# Nanobody design against a putative gamma-glutamylcyclotransferase

The target was a putative gamma-glutamylcyclotransferase from Oxalobacteraceae.

Target sequence: MSTPIFTYGSLMFLQVWSRVVRGSYRSAPATLAGHARFALKDETYPGVIVQADSKVAGLLYFEVSAPDVAALDAFEGHEYRRVPVGVTLESGETVEAHTYLYLLPEKLSDSPWLPEAFQMERFIGSYCREKLGE

Starting nanobody, numbered sequentially rather than by an antibody scheme: EVQLVESGGGLVQPGGSLRLSCAASGFTFSWYAMGWFRQAPGQEREFVAAISAFIGDTDYSDSAEGRFTISRDNAKNTVYLQMNSLKPEDTGVYFCARSNYAHFSDEYTVWGQGTQVTVSS

All structures and binding changes described here were computed predictions, and none was measured experimentally.

## Y32V

The edit Y32V, in the binder's CDR1, reduced predicted binding. Tyr32 had rested against the target's Pro29 and hydrogen-bonded to its Glu90. Valine kept the proline contact but had no hydroxyl to offer the glutamate, which probably contributed to the loss. The starting design remained the best so far.

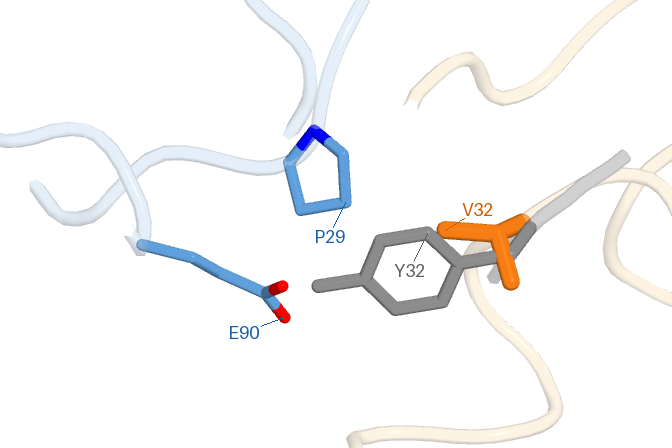
Y32V beside target Pro29 and Glu90, with the old side chain in gray, the new one in orange and target residues in blue. Here and below, any dashes link polar atoms that lie close in one sampled model; the text follows the consensus of the predictions, so the two can differ.

## Y32S

Predicted binding was also weaker with Y32S. Serine has a hydroxyl but little reach, and it made no lasting contact with the target's Pro29 or Glu90. Tyrosine's ring apparently served both to cover the proline and to carry the hydroxyl to the glutamate. The edit was dropped.

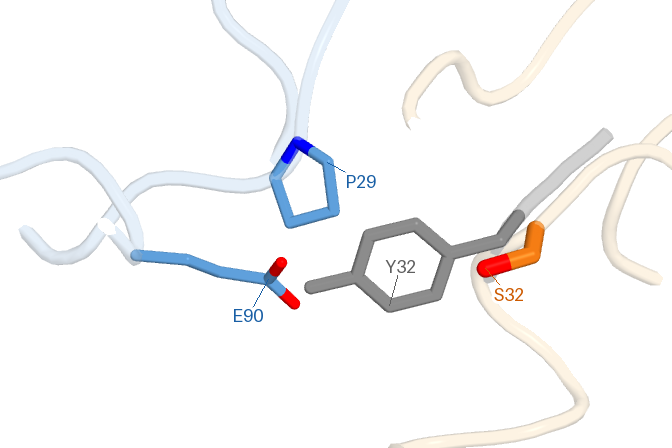
Y32S with target Pro29 and Glu90.

## Y101L and H103L

Together, the CDR3 edits Y101L and H103L caused a large predicted loss. The binder's Tyr101 had lain along target Arg26, Ser27, Ala28 and Phe62. Its His103 had sat against target Leu14 and Tyr61, with a hydrogen bond to the backbone of Met12 that a leucine side chain cannot make. The mutant could not be placed reliably on the target, neither edit could be blamed alone, and both were discarded.

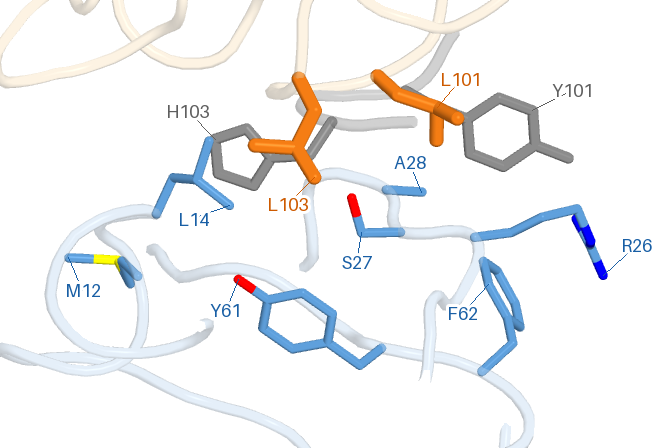
Y101L and H103L among target Met12, Leu14, Arg26, Ser27, Tyr61 and Phe62.

## F54W, N100F, A102Y and F104V

The mutant carrying F54W, N100F, A102Y and F104V had much weaker predicted binding. In CDR2, Phe54 had contacted target Phe13 and Leu59. In CDR3, Asn100 had grazed target Ala28 and Pro29, Ala102 had met Leu59, and Phe104 had reached Leu14, Ser24 and Tyr25. Three of the edits added bulk, so crowding was plausible, but there was no dependable model of the complex to confirm it. None was kept.

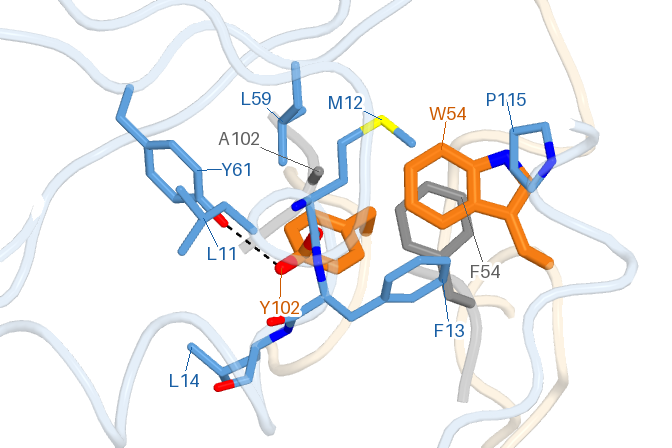
A102Y and F54W near target Met12, Phe13, Leu59, Tyr61 and Pro115.

## A102Q

On its own, A102Q sharply reduced predicted binding. The binder's Ala102 had set its methyl group against target Leu59 while its backbone hydrogen-bonded to that of target Ser27. Such a close approach probably left no room for a longer, polar glutamine, although the mutant's binding position was uncertain. Alanine stayed.

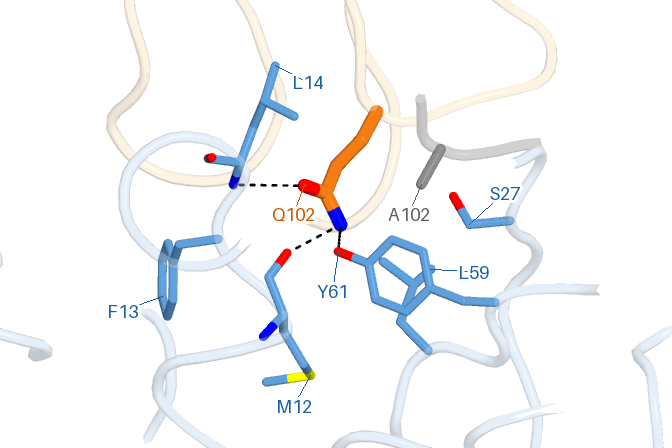
A102Q with target Met12, Leu14, Ser27, Leu59 and Tyr61.

## W31Y

The CDR1 edit W31Y gave a predicted gain. Trp31 had spread across target Met12, Pro29, Ala57, Gly58, Leu59 and Pro115. Tyrosine covered only Pro29, Ala57 and Gly58, but added a hydrogen bond to the Ala57 backbone. The smaller ring may have fitted this patch more comfortably, and the new bond may have helped. This mutant became the best design so far.

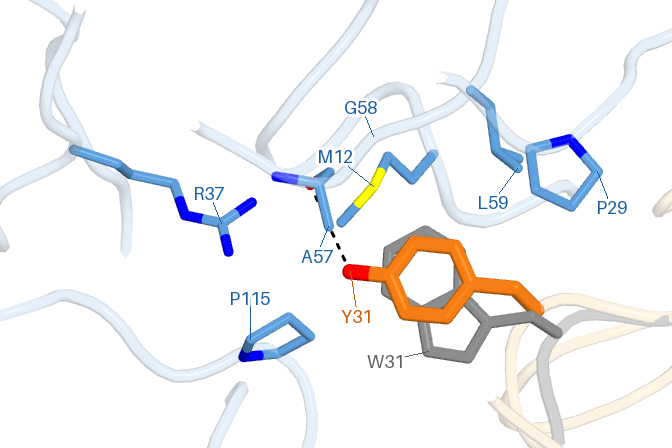
W31Y against target Met12, Pro29, Ala57, Gly58, Leu59 and Pro115.

## Y31M and Y101S

Predicted binding improved again with Y31M and Y101S. The binder's flexible, nonpolar Met31 still covered target Pro29, Ala57 and Gly58, without tyrosine's hydrogen bond. At binder position 101, a ring lying along target Arg26 to Ala28 and hydrogen-bonding to Arg26 gave way to a small serine that bonded to Ser27.

The whole nanobody also shifted. Its Phe54 traded target Leu59 for Pro115, its Ala102 lost the backbone bond to target Ser27, and its Phe104 left target Leu14. Smaller side chains may have let it settle into a better position, though the two contributions could not be separated. Both edits were carried forward.

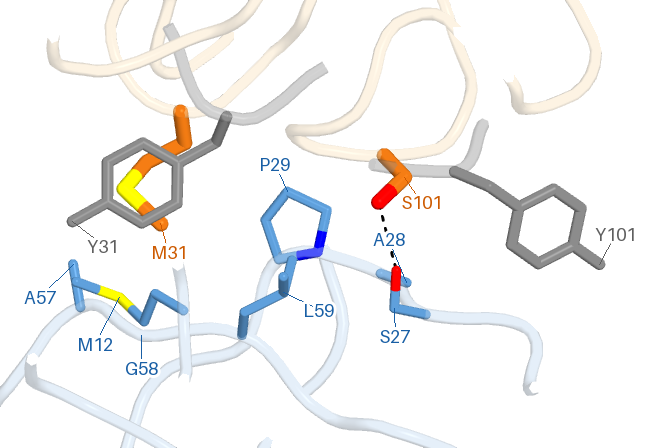
Y31M and Y101S with target Ser27, Ala28, Pro29, Ala57 and Gly58.

## M31N, D57Y, S101H and H103Y

A large predicted loss followed M31N, D57Y, S101H and H103Y. Asparagine put a polar amide where Met31 had made nonpolar contacts. The other edits enlarged hydrogen-bonding side chains: binder Asp57 had bonded to target Gln15, Ser101 to target Ser27, and His103 to the target's Met12 backbone. With all three CDRs altered and no reliable complex, the cause stayed unresolved. The edits were dropped.

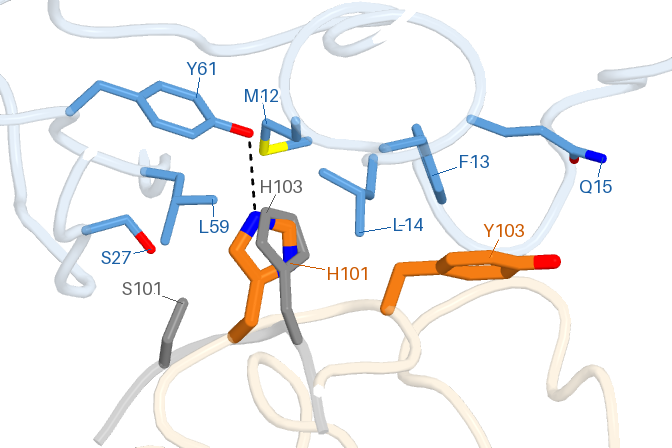
H103Y and S101H near target Met12, Leu14, Ser27, Leu59 and Tyr61.

## Y32F, I55G, N100Y and S101T

Combining Y32F, I55G, N100Y and S101T left predicted binding far weaker. The binder's Phe32 touched target Pro29 and Glu90 but could not make the hydrogen bond. In CDR2, Ile55 had nestled against target Phe13, Glu116 and Met120, whereas glycine only brushed Phe13. Binder Asp57 also lost its bond to target Gln15.

In CDR3, Tyr100 reached target Arg26, and Thr101 bonded to both the side chain and backbone of target Ser27. These additions apparently could not offset what CDR1 and CDR2 had given up, and none of the edits was retained.

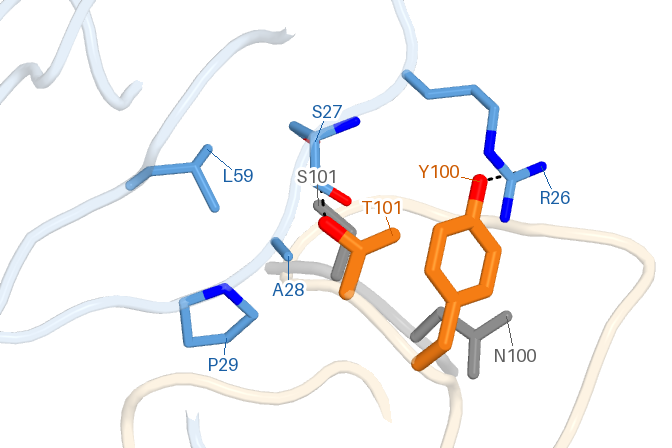
S101T and N100Y beside target Arg26, Ser27, Ala28, Pro29 and Leu59.

## Y32E and D106G

With Y32E and D106G, predicted binding fell steeply. The first edit replaced the binder's hydrogen-bond donor to target Glu90 with a like charge, inviting repulsion. In CDR3, Asp106 had only skimmed target Arg26 and Ser27. That made Y32E the likelier cause, although it was not isolated and the mutant had no trustworthy placement. Both edits were set aside.

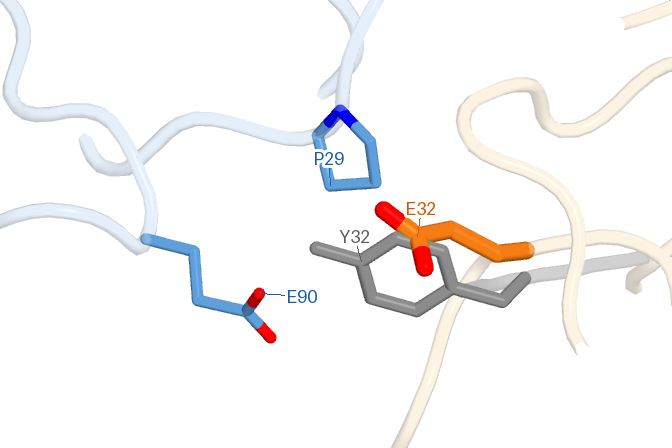
Y32E with target Pro29 and Glu90, the mutant overlaid on the earlier design's pose.

## Y32W and I55S

The pair Y32W and I55S produced a large predicted loss. The binder's Trp32 preserved both the contact with target Pro29 and a hydrogen bond to Glu90. Around that glutamate, binder Thr28 gained a hydrogen bond, but binder Arg98 lost its salt bridge. In CDR2, the small, polar Ser55 kept none of isoleucine's contacts. Either the broken salt bridge or the missing nonpolar side chain could have been responsible, and the mutant was not kept.

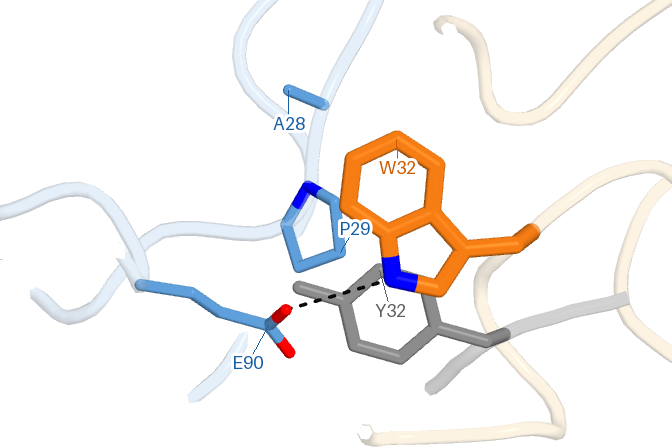
Y32W beside target Ala28, Pro29 and Glu90.

## F29L, M31Y, A53Q and S101Y

Predicted binding was greatly reduced by F29L, M31Y, A53Q and S101Y. Two edits restored earlier tyrosines, replacing Met31 at the target's Pro29 patch and Ser101 at target Ser27. The binder's Phe29 and Ala53 had made no persistent target contact, but changing them might have disturbed the shapes of CDR1 and CDR2. The modelled complex was too uncertain to tell, and the best design so far stood.

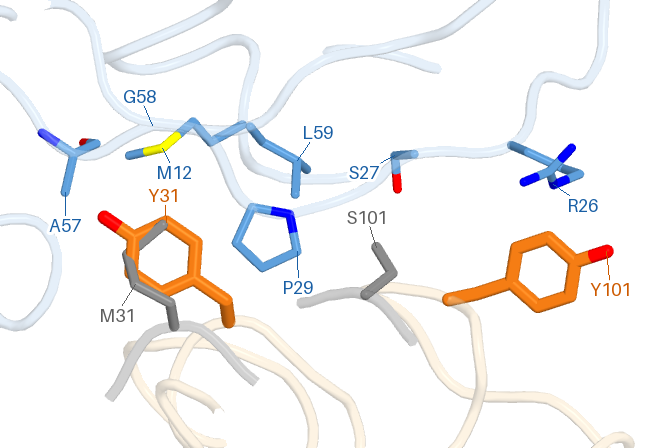
M31Y and S101Y with target Arg26, Ser27, Pro29, Ala57 and Gly58.

## M31N, Y32A, D57Y and H103F

The combination of M31N, Y32A, D57Y and H103F was predicted to bind far more weakly. The CDR1 edits shortened both side chains that had covered target Pro29 and removed the hydroxyl that had bonded to Glu90. The binder also exchanged Asp57, the partner of target Gln15, for a bulky ring, while Phe103 lacked the ring nitrogens that let histidine bond to the target's Met12 backbone. No credible binding position emerged to separate these effects, and all four edits were discarded.

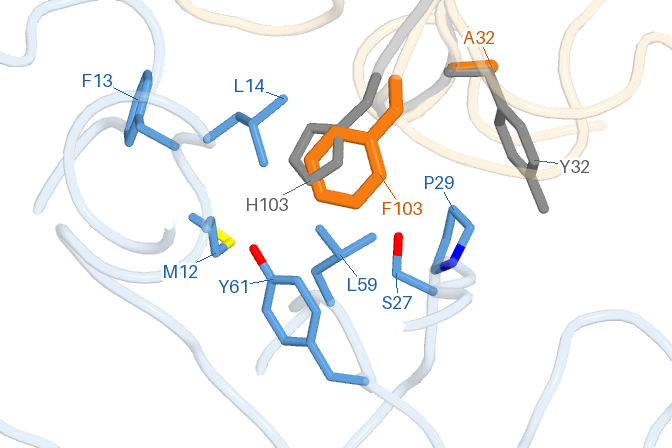
H103F and Y32A overlaid on the earlier design's pose, with target Met12, Leu14, Pro29, Leu59 and Tyr61.

## A102V

The single edit A102V brought a large predicted loss. Binder Ala102 had still rested on target Leu59, and with valine the nanobody could no longer be positioned with confidence. Since polar glutamine and nonpolar valine both fared badly here, size was a likelier limit than polarity. Alanine was retained.

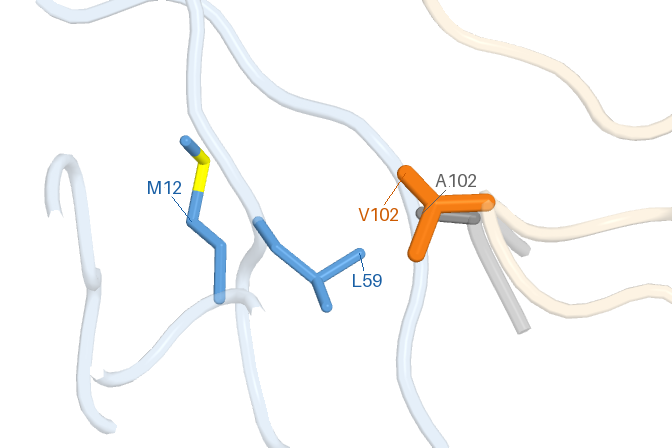
A102V next to target Met12 and Leu59.

## Y32N

Predicted binding was much weaker after Y32N. Asparagine can donate a hydrogen bond, but it lacks the ring and length with which binder Tyr32 had spanned target Pro29 and Glu90. The mutant's own contacts were uncertain, yet the outcome agreed with those for valine and serine in suggesting that short side chains could not do this job. Tyrosine stayed.

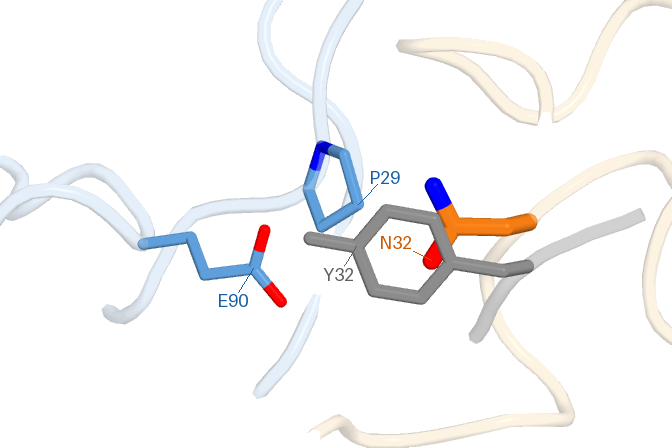
Y32N with target Pro29 and Glu90.

## T28H, D57E, N100T and F104A

The mutant with T28H, D57E, N100T and F104A showed stronger predicted binding. In CDR1, His28 lightly touched target Ala57 and Glu90, where threonine had made no stable contact. In CDR2, the longer Glu57 kept aspartate's charge and its bond to target Gln15. In CDR3, Thr100 grazed target Ser27 to Pro29 as asparagine had, and position 104 had no lasting contact before or after.

Elsewhere, binder Phe54 regained target Leu59 as binder His103 lost it, and binder Ile55 exchanged target Met120 for Phe118. A better fit of CDR2 was one possibility, but the edited residues' own contacts did not explain the gain. All four edits were carried forward.

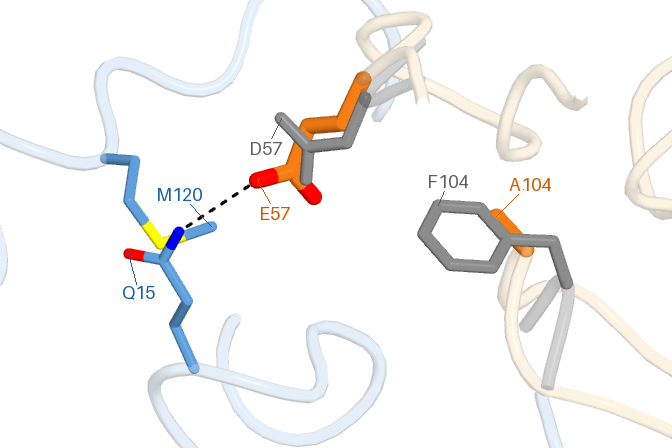
D57E and F104A with target Gln15 and Met120.

## H28T, M31Y, E57D and S101Y

Restoring earlier residues through H28T, M31Y, E57D and S101Y caused a large predicted loss. Several old interactions returned: binder Tyr31 bonded to the target's Ala57 backbone, binder Tyr101 and Asp106 engaged target Arg26, and binder Ala102 recovered its backbone bond to target Ser27.

Meanwhile, binder Thr28 made no lasting contact and CDR2 loosened. Its Phe54 lost target Pro115, its Ile55 lost target Glu116 and Phe118, and its Asp57 no longer bonded to target Gln15. This suggested that the CDR2 contacts were worth more than those regained. The edits were dropped.

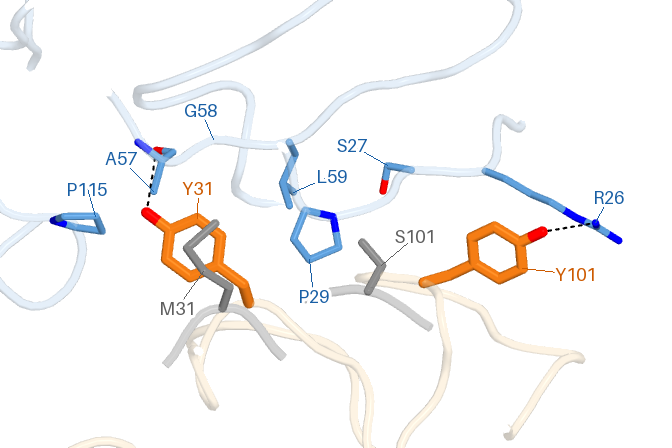
M31Y and S101Y among target Arg26, Ser27, Pro29, Ala57, Leu59 and Pro115.

## The resulting design

The best design overall carried T28H, W31M, D57E, N100T, Y101S and F104A relative to the start. Its predicted binding was far stronger than the starting nanobody's, and its interface was modelled with confidence.

Final sequence: EVQLVESGGGLVQPGGSLRLSCAASGFHFSMYAMGWFRQAPGQEREFVAAISAFIGETDYSDSAEGRFTISRDNAKNTVYLQMNSLKPEDTGVYFCARSTSAHASDEYTVWGQGTQVTVSS

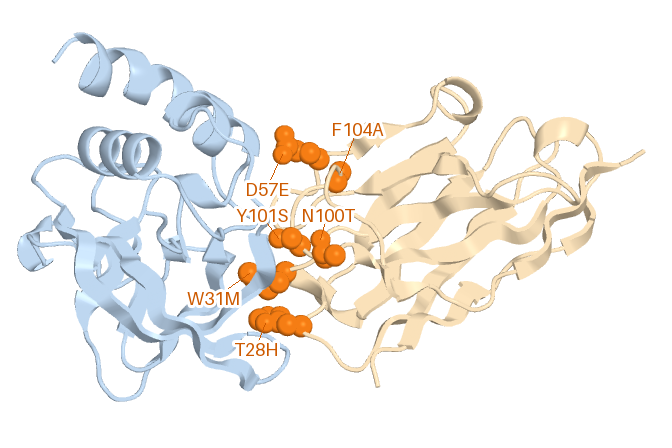
The whole final complex, with the target in pale blue, the binder in pale orange and side chains that differ from the start as orange spheres.

## What this target wanted from a binder

In CDR1, the predictions favored tyrosine at position 32, covering target Pro29 and bonding to Glu90, which also formed a salt bridge with binder Arg98. Binder position 31 did better with something smaller than tryptophan that still covered target Pro29, Ala57 and Gly58. Methionine did best there when paired with Ser101, a small hydrogen-bonding partner for target Ser27.

In CDR2, they favored nonpolar Phe54 and Ile55 against the target's Met12, Phe13, Leu59, Pro115, Glu116 and Phe118, with an acidic residue at binder position 57 for target Gln15. In CDR3, they favored a tiny Ala102 against target Leu59, and His103 bonding to the target's Met12 backbone beside Leu14 and Tyr61. Binder position 104 did not need a ring in the final arrangement.

The clearest things to avoid, each shown by single edits, were enlarging binder Ala102 and shortening binder Tyr32. Shrinking Ile55, replacing His103 or restoring the tyrosines at binder positions 31 and 101 also accompanied large predicted losses, but always alongside other edits, so those cautions were less certain.